# Shaping a minibinder for a Trichoderma SSCRP protein

The target is an SSCRP protein from the fungus Trichoderma, or possibly one domain of it.

Target sequence: MLYGAASAAPLEGRSICLANFVGTNSEGGGGPGQAPLTYNDFGITITGGGKKFHHKMTEDADNGLFHRGVKGEKIGSKNGVKIHANWNYANNSWLGCYVKRNGHKYIGRVKSPEIHIGTVTVTEDHCTVHFPC

Starting binder, a helical miniprotein of 69 residues: MDFDDITPEDLEKAKESVKGMSREQVKEEKSAARKARRKIAADLTEDNEKTYRFLATLLIALSEALKEM

This is the structural model for those sequences.
């Protein structure tokens, strides 16, 4: 019995990589006459190429602009990529993200932010990019 | 995730931030922070560990505040 290998060859060398940018804002405290505590955390995960790549971007931030190169070997790809994302501190959400690979730009999709409202708030937003590995 | 990663500087900021809260406000804030931390702990990742530490720091500060009331 053939598992489809003889009747349907897989696409040569190409799989779909997913880049997921995560940004969070947390706020709490703020008694009378006191400033609330606020914290931000940023990360990027790339999967789909047979390897998981993760990087904390909090220290890479340039006023909400994130960009860096990622070597292909880190993501299970022959080619490296450049990742880009832009965070809006006023709204605690992504403005956009994209991946550049071999001169091609793959535009990301910003998801609706997840917000937990109370006297302690946590906002989390994702921006995802699909691109060929 | 290691709860022991809370810094004295962050704890002092949290203590200052909650200063002047009433007993009722502290209890409400504590309840909210515990709920948020429980949600984070259910799916703790490298992307939310800082949030977890922040909530832990806030809870310690609030507990200290209640102790002094």
């Amino acid at each position: 019995m053939l598992y489809g290998a003889a009747s349907a060859a897989p696409l040569e060398g190409r799989s779909i990589c997913l880049a997921n940018f995560v940004g969070t804002n947390s706020e709490g405290g703020g008694g009378p006459g006191q400033a609330p505590l606020t914290y931000n955390d940023f990360g990027i995960t790339i999967t789909g190429g047979g390897k998981k790549f993760h990087h904390k971007m909090t220290e890479d931030a340039d006023n909400g602009l994130f960009h860096r190169g990622v070597k292909g070997e880190k993501i299970g790809s022959k080619n490296g990529v450049k990742i880009h994302a832009n965070w809006n501190y006023a709204n605690n959400s992504w403005l956009g993200c994209y991946v550049k690979r071999n001169g091609h730009k793959y535009i990301g999709r910003v998801k609706s932010p997840e917000i937990h409202i109370g006297t302690v708030t946590v906002t989390e937003d994702h921006c995802t990019v699909h691109f060929p590995c | 995730m290691d709860f022991d990663d809370i810094t004295p500087e962050d704890l002092e900021k949290a203590k200052e931030s909650v200063k002047g809260m009433s007993r009722e406000q502290v209890k409400e804030e504590k309840s909210a922070a515990r709920k948020a931390r429980r949600k984070i702990a259910a799916d703790l990742t490298e992307d939310n560990e800082k949030t977890y530490r922040f909530l832990a720091t806030l809870l310690i500060a609030l507990s200290e505040a209640l102790k002094e009331m």

The target's site spans several strands, carrying Val22, Thr24, Leu37, Tyr39, His54 and Val122, and neighboring loops, including Gly29 to Gly31 and Thr119 to Val120. Structures and outcomes alike are computed, with each effect drawn from comparing predicted interfaces rather than from measurement.

All changes are in the binder. Each design is compared with the parent sequence, the best one so far.

## 1. E16L, E46R and N48D

Binder Glu16, in helix 1, grazes target Gln34. In the loop before helix 3, Glu46 packs against and hydrogen-bonds to target His54, while Asn48 brushes target Asp41.

Predicted affinity is lower, and no reliable bound arrangement emerges. Losing the histidine bond or placing an aspartate near target Asp41 could each hurt, but their effects cannot be separated.

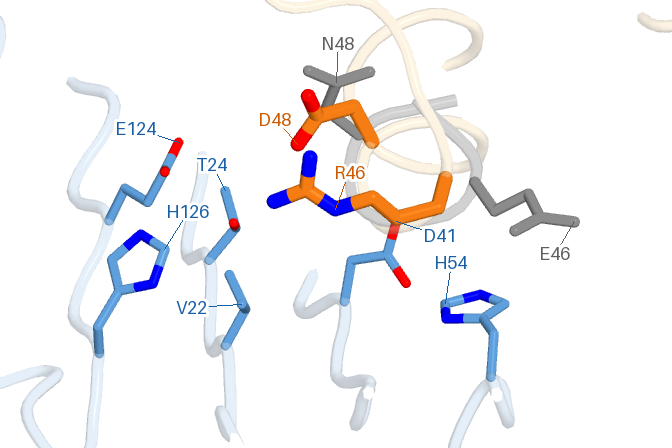
E46R and N48D near target Asp41, His54 and Glu124, with old side chains gray, new ones orange and target residues blue. Each close-up shows one of several predicted models, with close polar atoms joined by dashes; the text follows the consensus of the predictions, so the two can differ.

## 2. S17K, M21L and L58I

Binder Ser17, in helix 1, pairs its backbone with target Gly30 and Gly31, hydrogen-bonds to the Gly30 and Ala35 backbones, and rests on Leu37. Binder Met21 covers target Gly29 and Gly31, and Leu58 in helix 3 makes only glancing contacts.

The predicted effect is strongly negative, leaving the binder's position uncertain. A long lysine may not fit where serine nestles against the glycine loop, though the other changes could contribute.

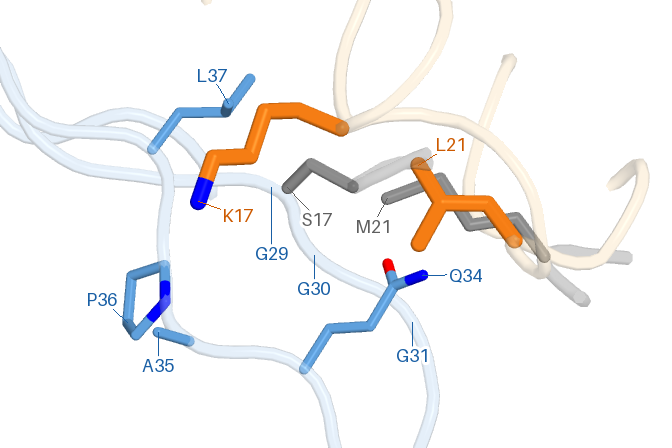
S17K and M21L beside target Gly29 to Gly31, Ala35 and Leu37.

## 3. E46N, N48T and E49K

Binder Glu46 holds target His54, Asn48 lightly meets target Asp41, and Glu49 in helix 3 forms a salt bridge with target Lys56.

This design has lower predicted affinity and no dependable docking. Reversing the charge at position 49 may turn attraction into repulsion, and the shorter Asn46 may miss the histidine.

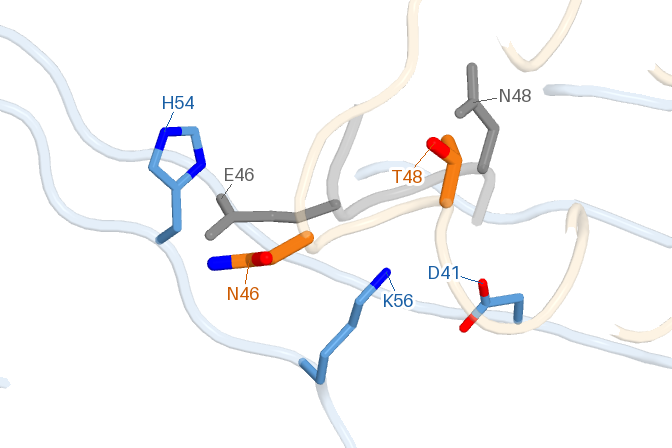
E46N and N48T with target Asp41, His54 and Lys56.

## 4. E29Y

Binder Glu29, in helix 2, hydrogen-bonds to the target's Gly29 backbone and to Thr119, and packs against Thr119 and Val120.

Predicted affinity is much lower, and the complex cannot be placed confidently. Glutamate bridges two target loops here, and a bulky, rigid ring probably cannot reproduce that geometry.

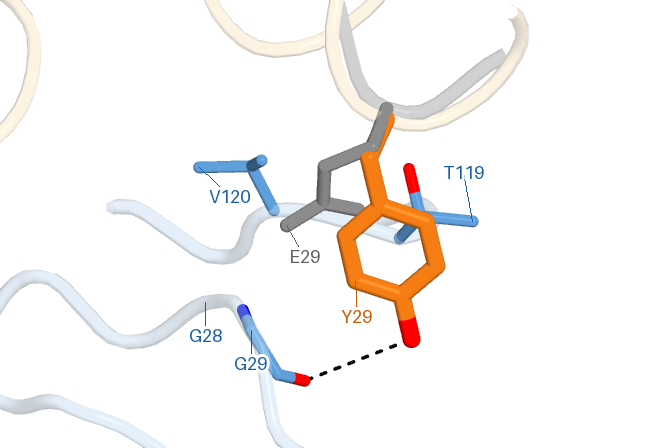
E29Y among target Gly28, Gly29, Thr119 and Val120.

## 5. E29T

The same binder glutamate, linking target Gly29 and Thr119, becomes a small polar residue.

The predicted effect is negative, with no trustworthy pose. Threonine can hydrogen-bond but is probably too short to span the gap. Together with the tyrosine result, this suggests that length and shape both matter.

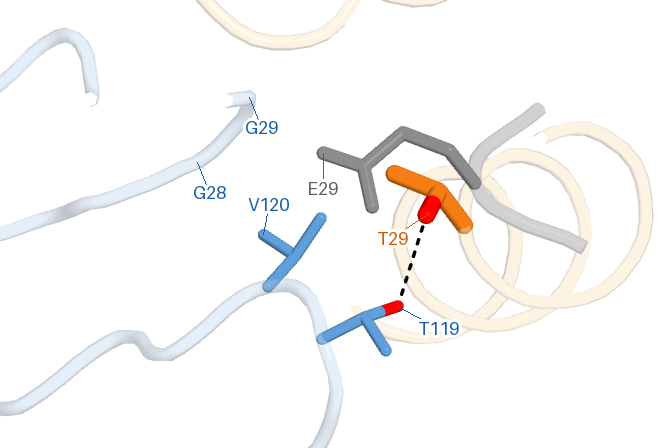
E29T facing target Gly29, Thr119 and Val120.

## 6. V18N, E28S and E29T

Binder Val18 in helix 1 skims target Gly29 and Gly31, and Glu28 in helix 2 skims target Thr119. Both change along with the bridging Glu29.

Predicted affinity is lower, and the binding mode is unresolved. E29T is unfavorable alone, so it may be explanation enough. Its companions do not rescue it.

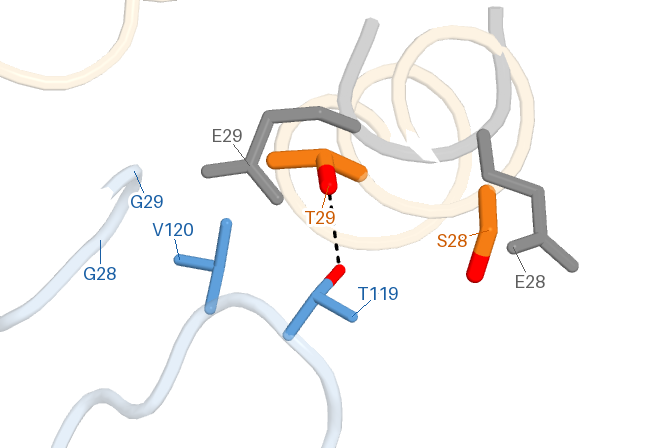
E29T and E28S near target Gly29, Thr119 and Val120.

## 7. A14E and E16D

Both positions lie in binder helix 1, where Ala14 just reaches target Leu37 and Glu16 just reaches target Gln34.

The predicted effect is large and negative, and no convincing complex forms. Such faint contacts do not explain it. Possibly a charge is unwelcome beside the leucine, or aspartate, a poor helix former, unsettles the segment carrying binder Ser17.

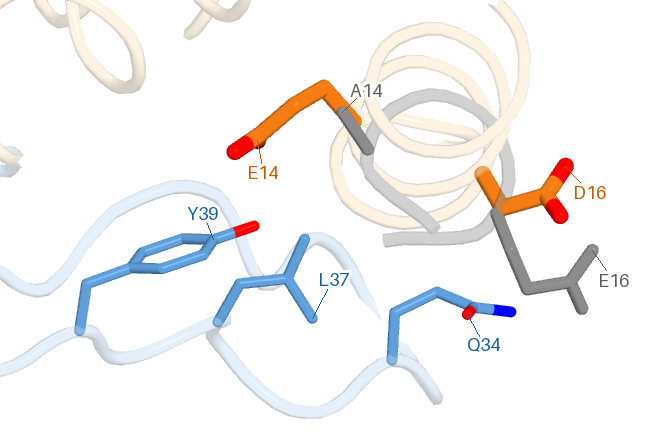
A14E and E16D beside target Gln34, Leu37 and Tyr39.

## 8. E46H and F54D

Binder Glu46 contacts target His54. Binder Phe54, in helix 3, lies across target Ser26, Glu27, Leu37 and Tyr39.

Predicted affinity falls sharply, with no secure placement of the binder. Replacing a broad nonpolar ring with a small charged group is a likely cause, although E46H is not tested separately.

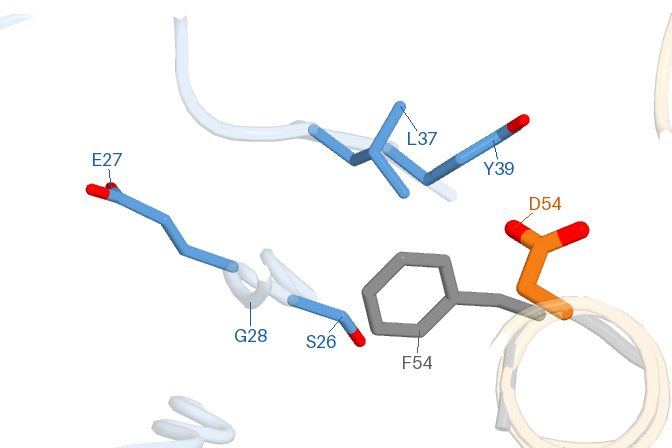
F54D, overlaid on the parent's pose, with target Ser26, Glu27, Leu37 and Tyr39.

## 9. D43N and T51Q

Binder Asp43, in a loop, has no consistent target contact. Thr51, in helix 3, packs against target Val122.

The predicted effect is strongly positive, and this design becomes the parent sequence. Gln51 packs on target Thr24 and hydrogen-bonds to Ser26 and the backbones of Asn25 and Thr123. Asn43 still makes no lasting contact. Glutamine's reach across neighboring strands is the likelier explanation, but removing the charge at position 43 may also help.

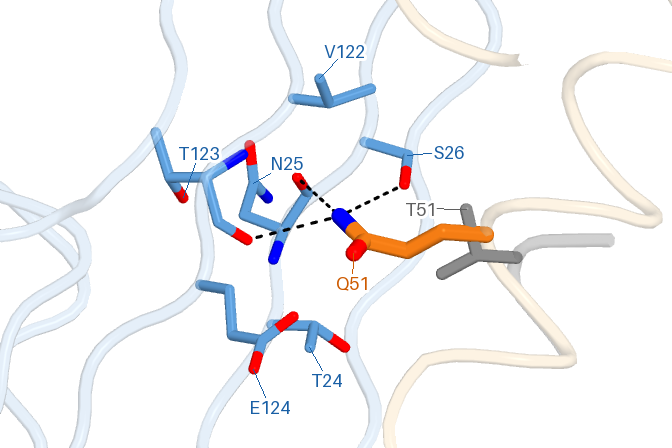
T51Q among target Thr24, Asn25, Ser26, Val122 and Thr123.

## 10. D47F

Binder Asp47, in the loop before helix 3, rests against target Val22.

Predicted affinity is essentially unchanged, so the parent stays. Phe47 spreads over target Val22, Gly43, Ile44, Thr45 and His54, but hydrogen bonds from binder Glu46 to target Lys56 and from binder Asn48 to target Glu124 disappear. The added packing may merely offset those losses.

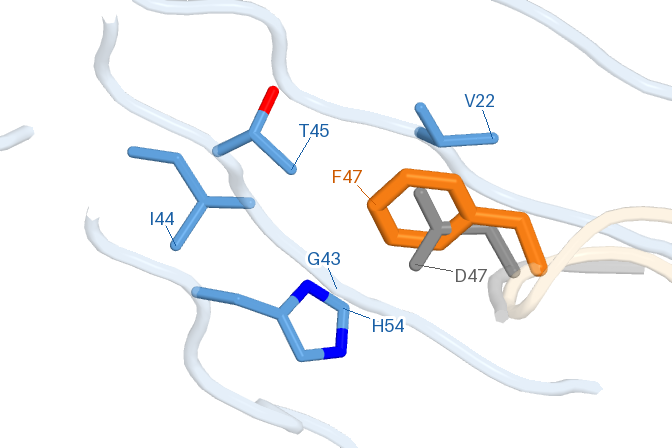
D47F with target Val22, Gly43, Ile44, Thr45 and His54.

## 11. P8E, E49I and K50D

In the current parent, neither binder Pro8 nor Glu49 steadily touches the target. Lys50, in helix 3, packs against and hydrogen-bonds to target Tyr39, but sits near the like charge of target Lys56.

The predicted effect is neutral, and the changes are dropped. Glu8 and Ile49 make no steady contact. Asp50 keeps the tyrosine packing and gains a salt bridge to target Lys56, yet loses the tyrosine hydrogen bond and approaches target Asp41. One repulsion seems to replace another.

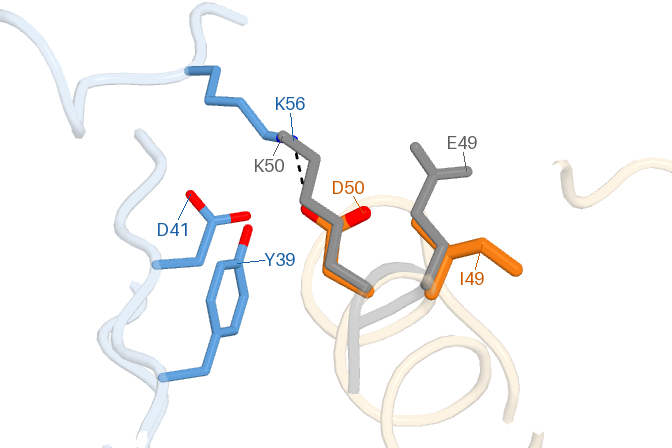
K50D and E49I near target Tyr39, Asp41 and Lys56.

## 12. K50G

Binder Lys50, lying against target Tyr39 and close to Lys56, loses its side chain entirely.

Predicted affinity is higher, making this the new parent sequence. Gly50 hardly touches the tyrosine, while binder Ala36 now packs on target Val122. With opposite target charges nearby, carrying no charge may be the best compromise, and less bulk may let the binder settle closer.

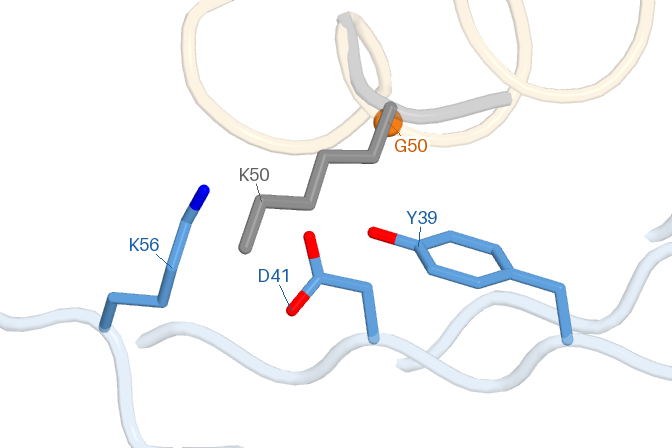
K50G beside target Tyr39, Asp41 and Lys56.

## 13. E29Q and Q51T

Binder Glu29 bonds to target Gly29 and Thr119. Binder Gln51 packs on target Thr24 and bonds to Asn25, Ser26 and Thr123.

There is no appreciable predicted effect, and the parent is retained. Gln29 hydrogen-bonds to the backbones of target Gly29 and Thr119 and packs on Val120, whereas Thr51 makes only a hydrogen bond to target Thr24. A gain at position 29 may cancel a loss at 51, though neither is isolated.

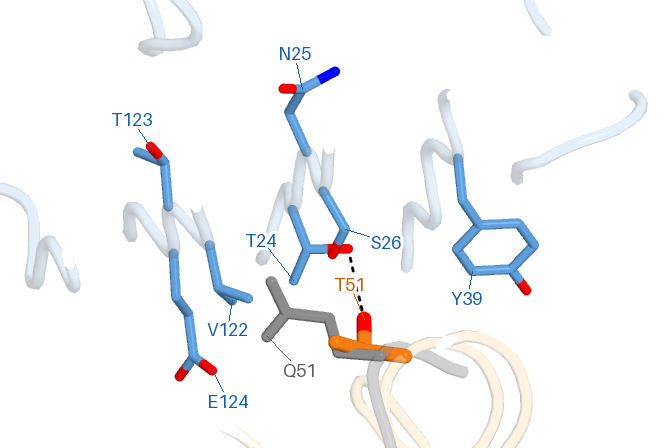
Q51T with target Thr24, Asn25, Ser26 and Thr123.

## 14. E29Q, G50D and Q51T

The previous pair of changes is joined by one at binder Gly50, which only grazes target Tyr39.

Predicted affinity is far lower. Asp50 packs against target Tyr39 and Asp41 and forms a salt bridge with Lys56, while binder Ala36 loses target Val122. Only G50D distinguishes this design from design 13, so it accounts for the drop in this background. Crowding beside the like-charged Asp41 probably outweighs the salt bridge. The neutral result in design 11 is compatible, since aspartate there replaces an already unfavorable lysine.

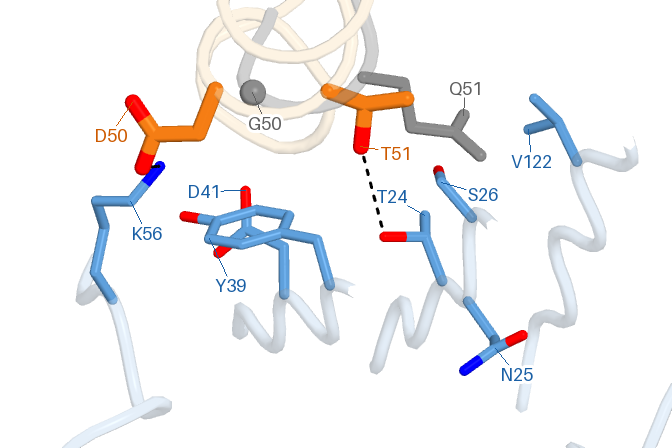
Q51T and G50D near target Thr24, Tyr39, Asp41 and Lys56.

## 15. D47F

Binder Asp47, still against target Val22, is changed again, now with glycine at position 50.

Predicted affinity holds about level, and aspartate stays. Phe47 packs on target Val22 and Thr45, but binder Ala36 loses target Val122 and binder Asn48 loses its bond to target Glu124. Again the ring appears to trade contacts without net benefit.

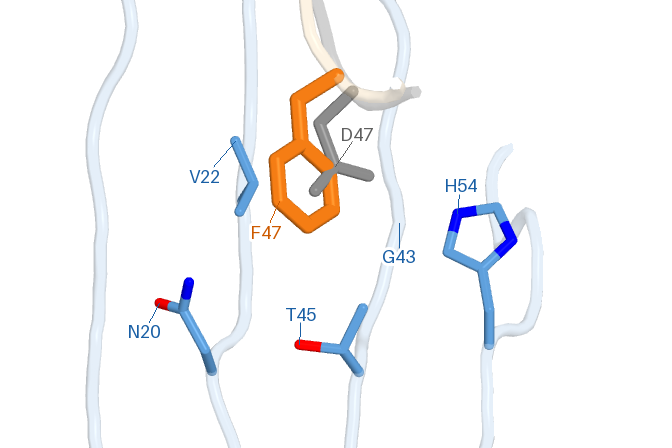
D47F beside target Val22, Thr45 and His54.

## 16. S17G, K19R and F54I

Binder Ser17 hydrogen-bonds to the target's glycine loop, and Lys19, in the following binder loop, leans on target Gln34. Binder Phe54 covers target Ser26, Glu27 and Leu37 through Tyr39.

A large negative effect is predicted, with no well-defined pose. Glycine removes serine's hydroxyl, and isoleucine lacks phenylalanine's flat face. Either loss could matter, and K19R cannot be excluded.

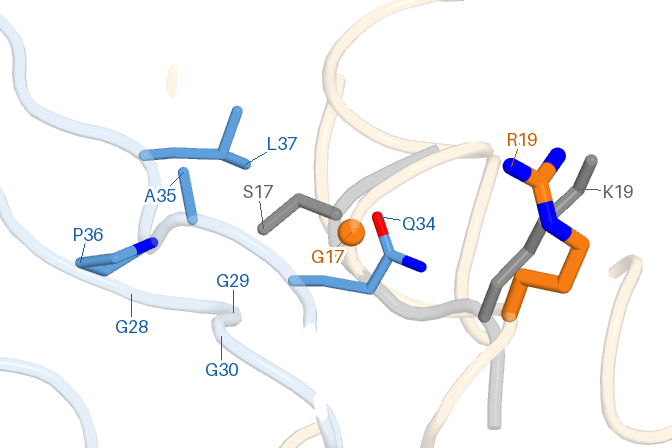
S17G and K19R, overlaid on the parent's pose, near target Gly30, Gln34, Ala35 and Leu37.

## 17. E29Q, K35E and Q51L

Binder Glu29 links target Gly29 and Thr119, and Lys35 in helix 2 packs on target Ile117. Binder Gln51 lies on target Thr24, bonding to Asn25, Ser26 and Thr123.

The predicted effect is positive, and all three changes are kept. Gln29 bonds to the target's Gly29 and Thr119 backbones and packs on Gly28, Thr119 and Val120. Glu35 has no steady contact. Leu51 fits against target Thr24, Tyr39 and Val122, with a backbone hydrogen bond to Tyr39. Nonpolar packing may more than repay glutamine's lost bonds, but the credit cannot be assigned to one change.

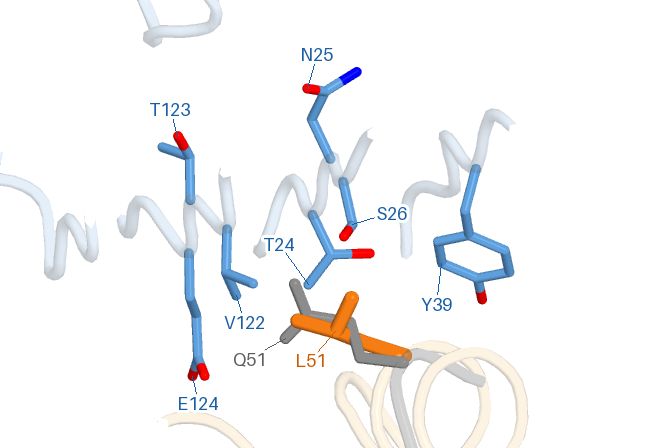
Q51L among target Thr24, Ser26, Tyr39 and Val122.

## What this target wants from a binder

Design 17 is the best overall, with a confidently modelled interface and much higher predicted affinity than the start. It carries E29Q, K35E, D43N, K50G and T51L.

Final sequence: MDFDDITPEDLEKAKESVKGMSREQVKEQKSAAREARRKIAANLTEDNEGLYRFLATLLIALSEALKEM

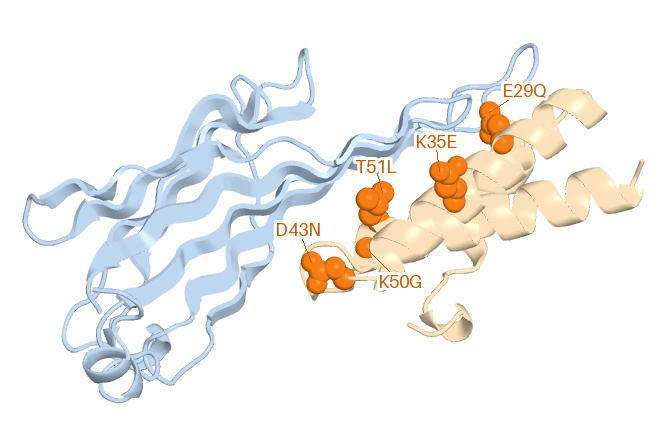
The final complex, with the target pale blue, the binder pale orange and side chains that differ from the start as orange spheres.

The predictions favor a long, slender side chain with a polar tip at binder position 29, glutamine or glutamate, bridging target Gly29 and Thr119. Tyrosine and threonine are both disfavored there. On the target's strands, they favor more reach than threonine offers at binder position 51, with leucine against target Thr24, Tyr39 and Val122 in the best design and glutamine as a polar alternative. At binder position 50, glycine is preferred to lysine or aspartate.

They also favor keeping the small polar Ser17 against the target's glycine loop, the aromatic Phe54 over target Leu37 and Tyr39, and the acidic Glu46 beside target Lys52 and His54, although these binder residues are only ever changed in combinations. The modelled results argue against charge beside target Asp41 and Lys56, and show no reward for aromatic bulk at binder position 47.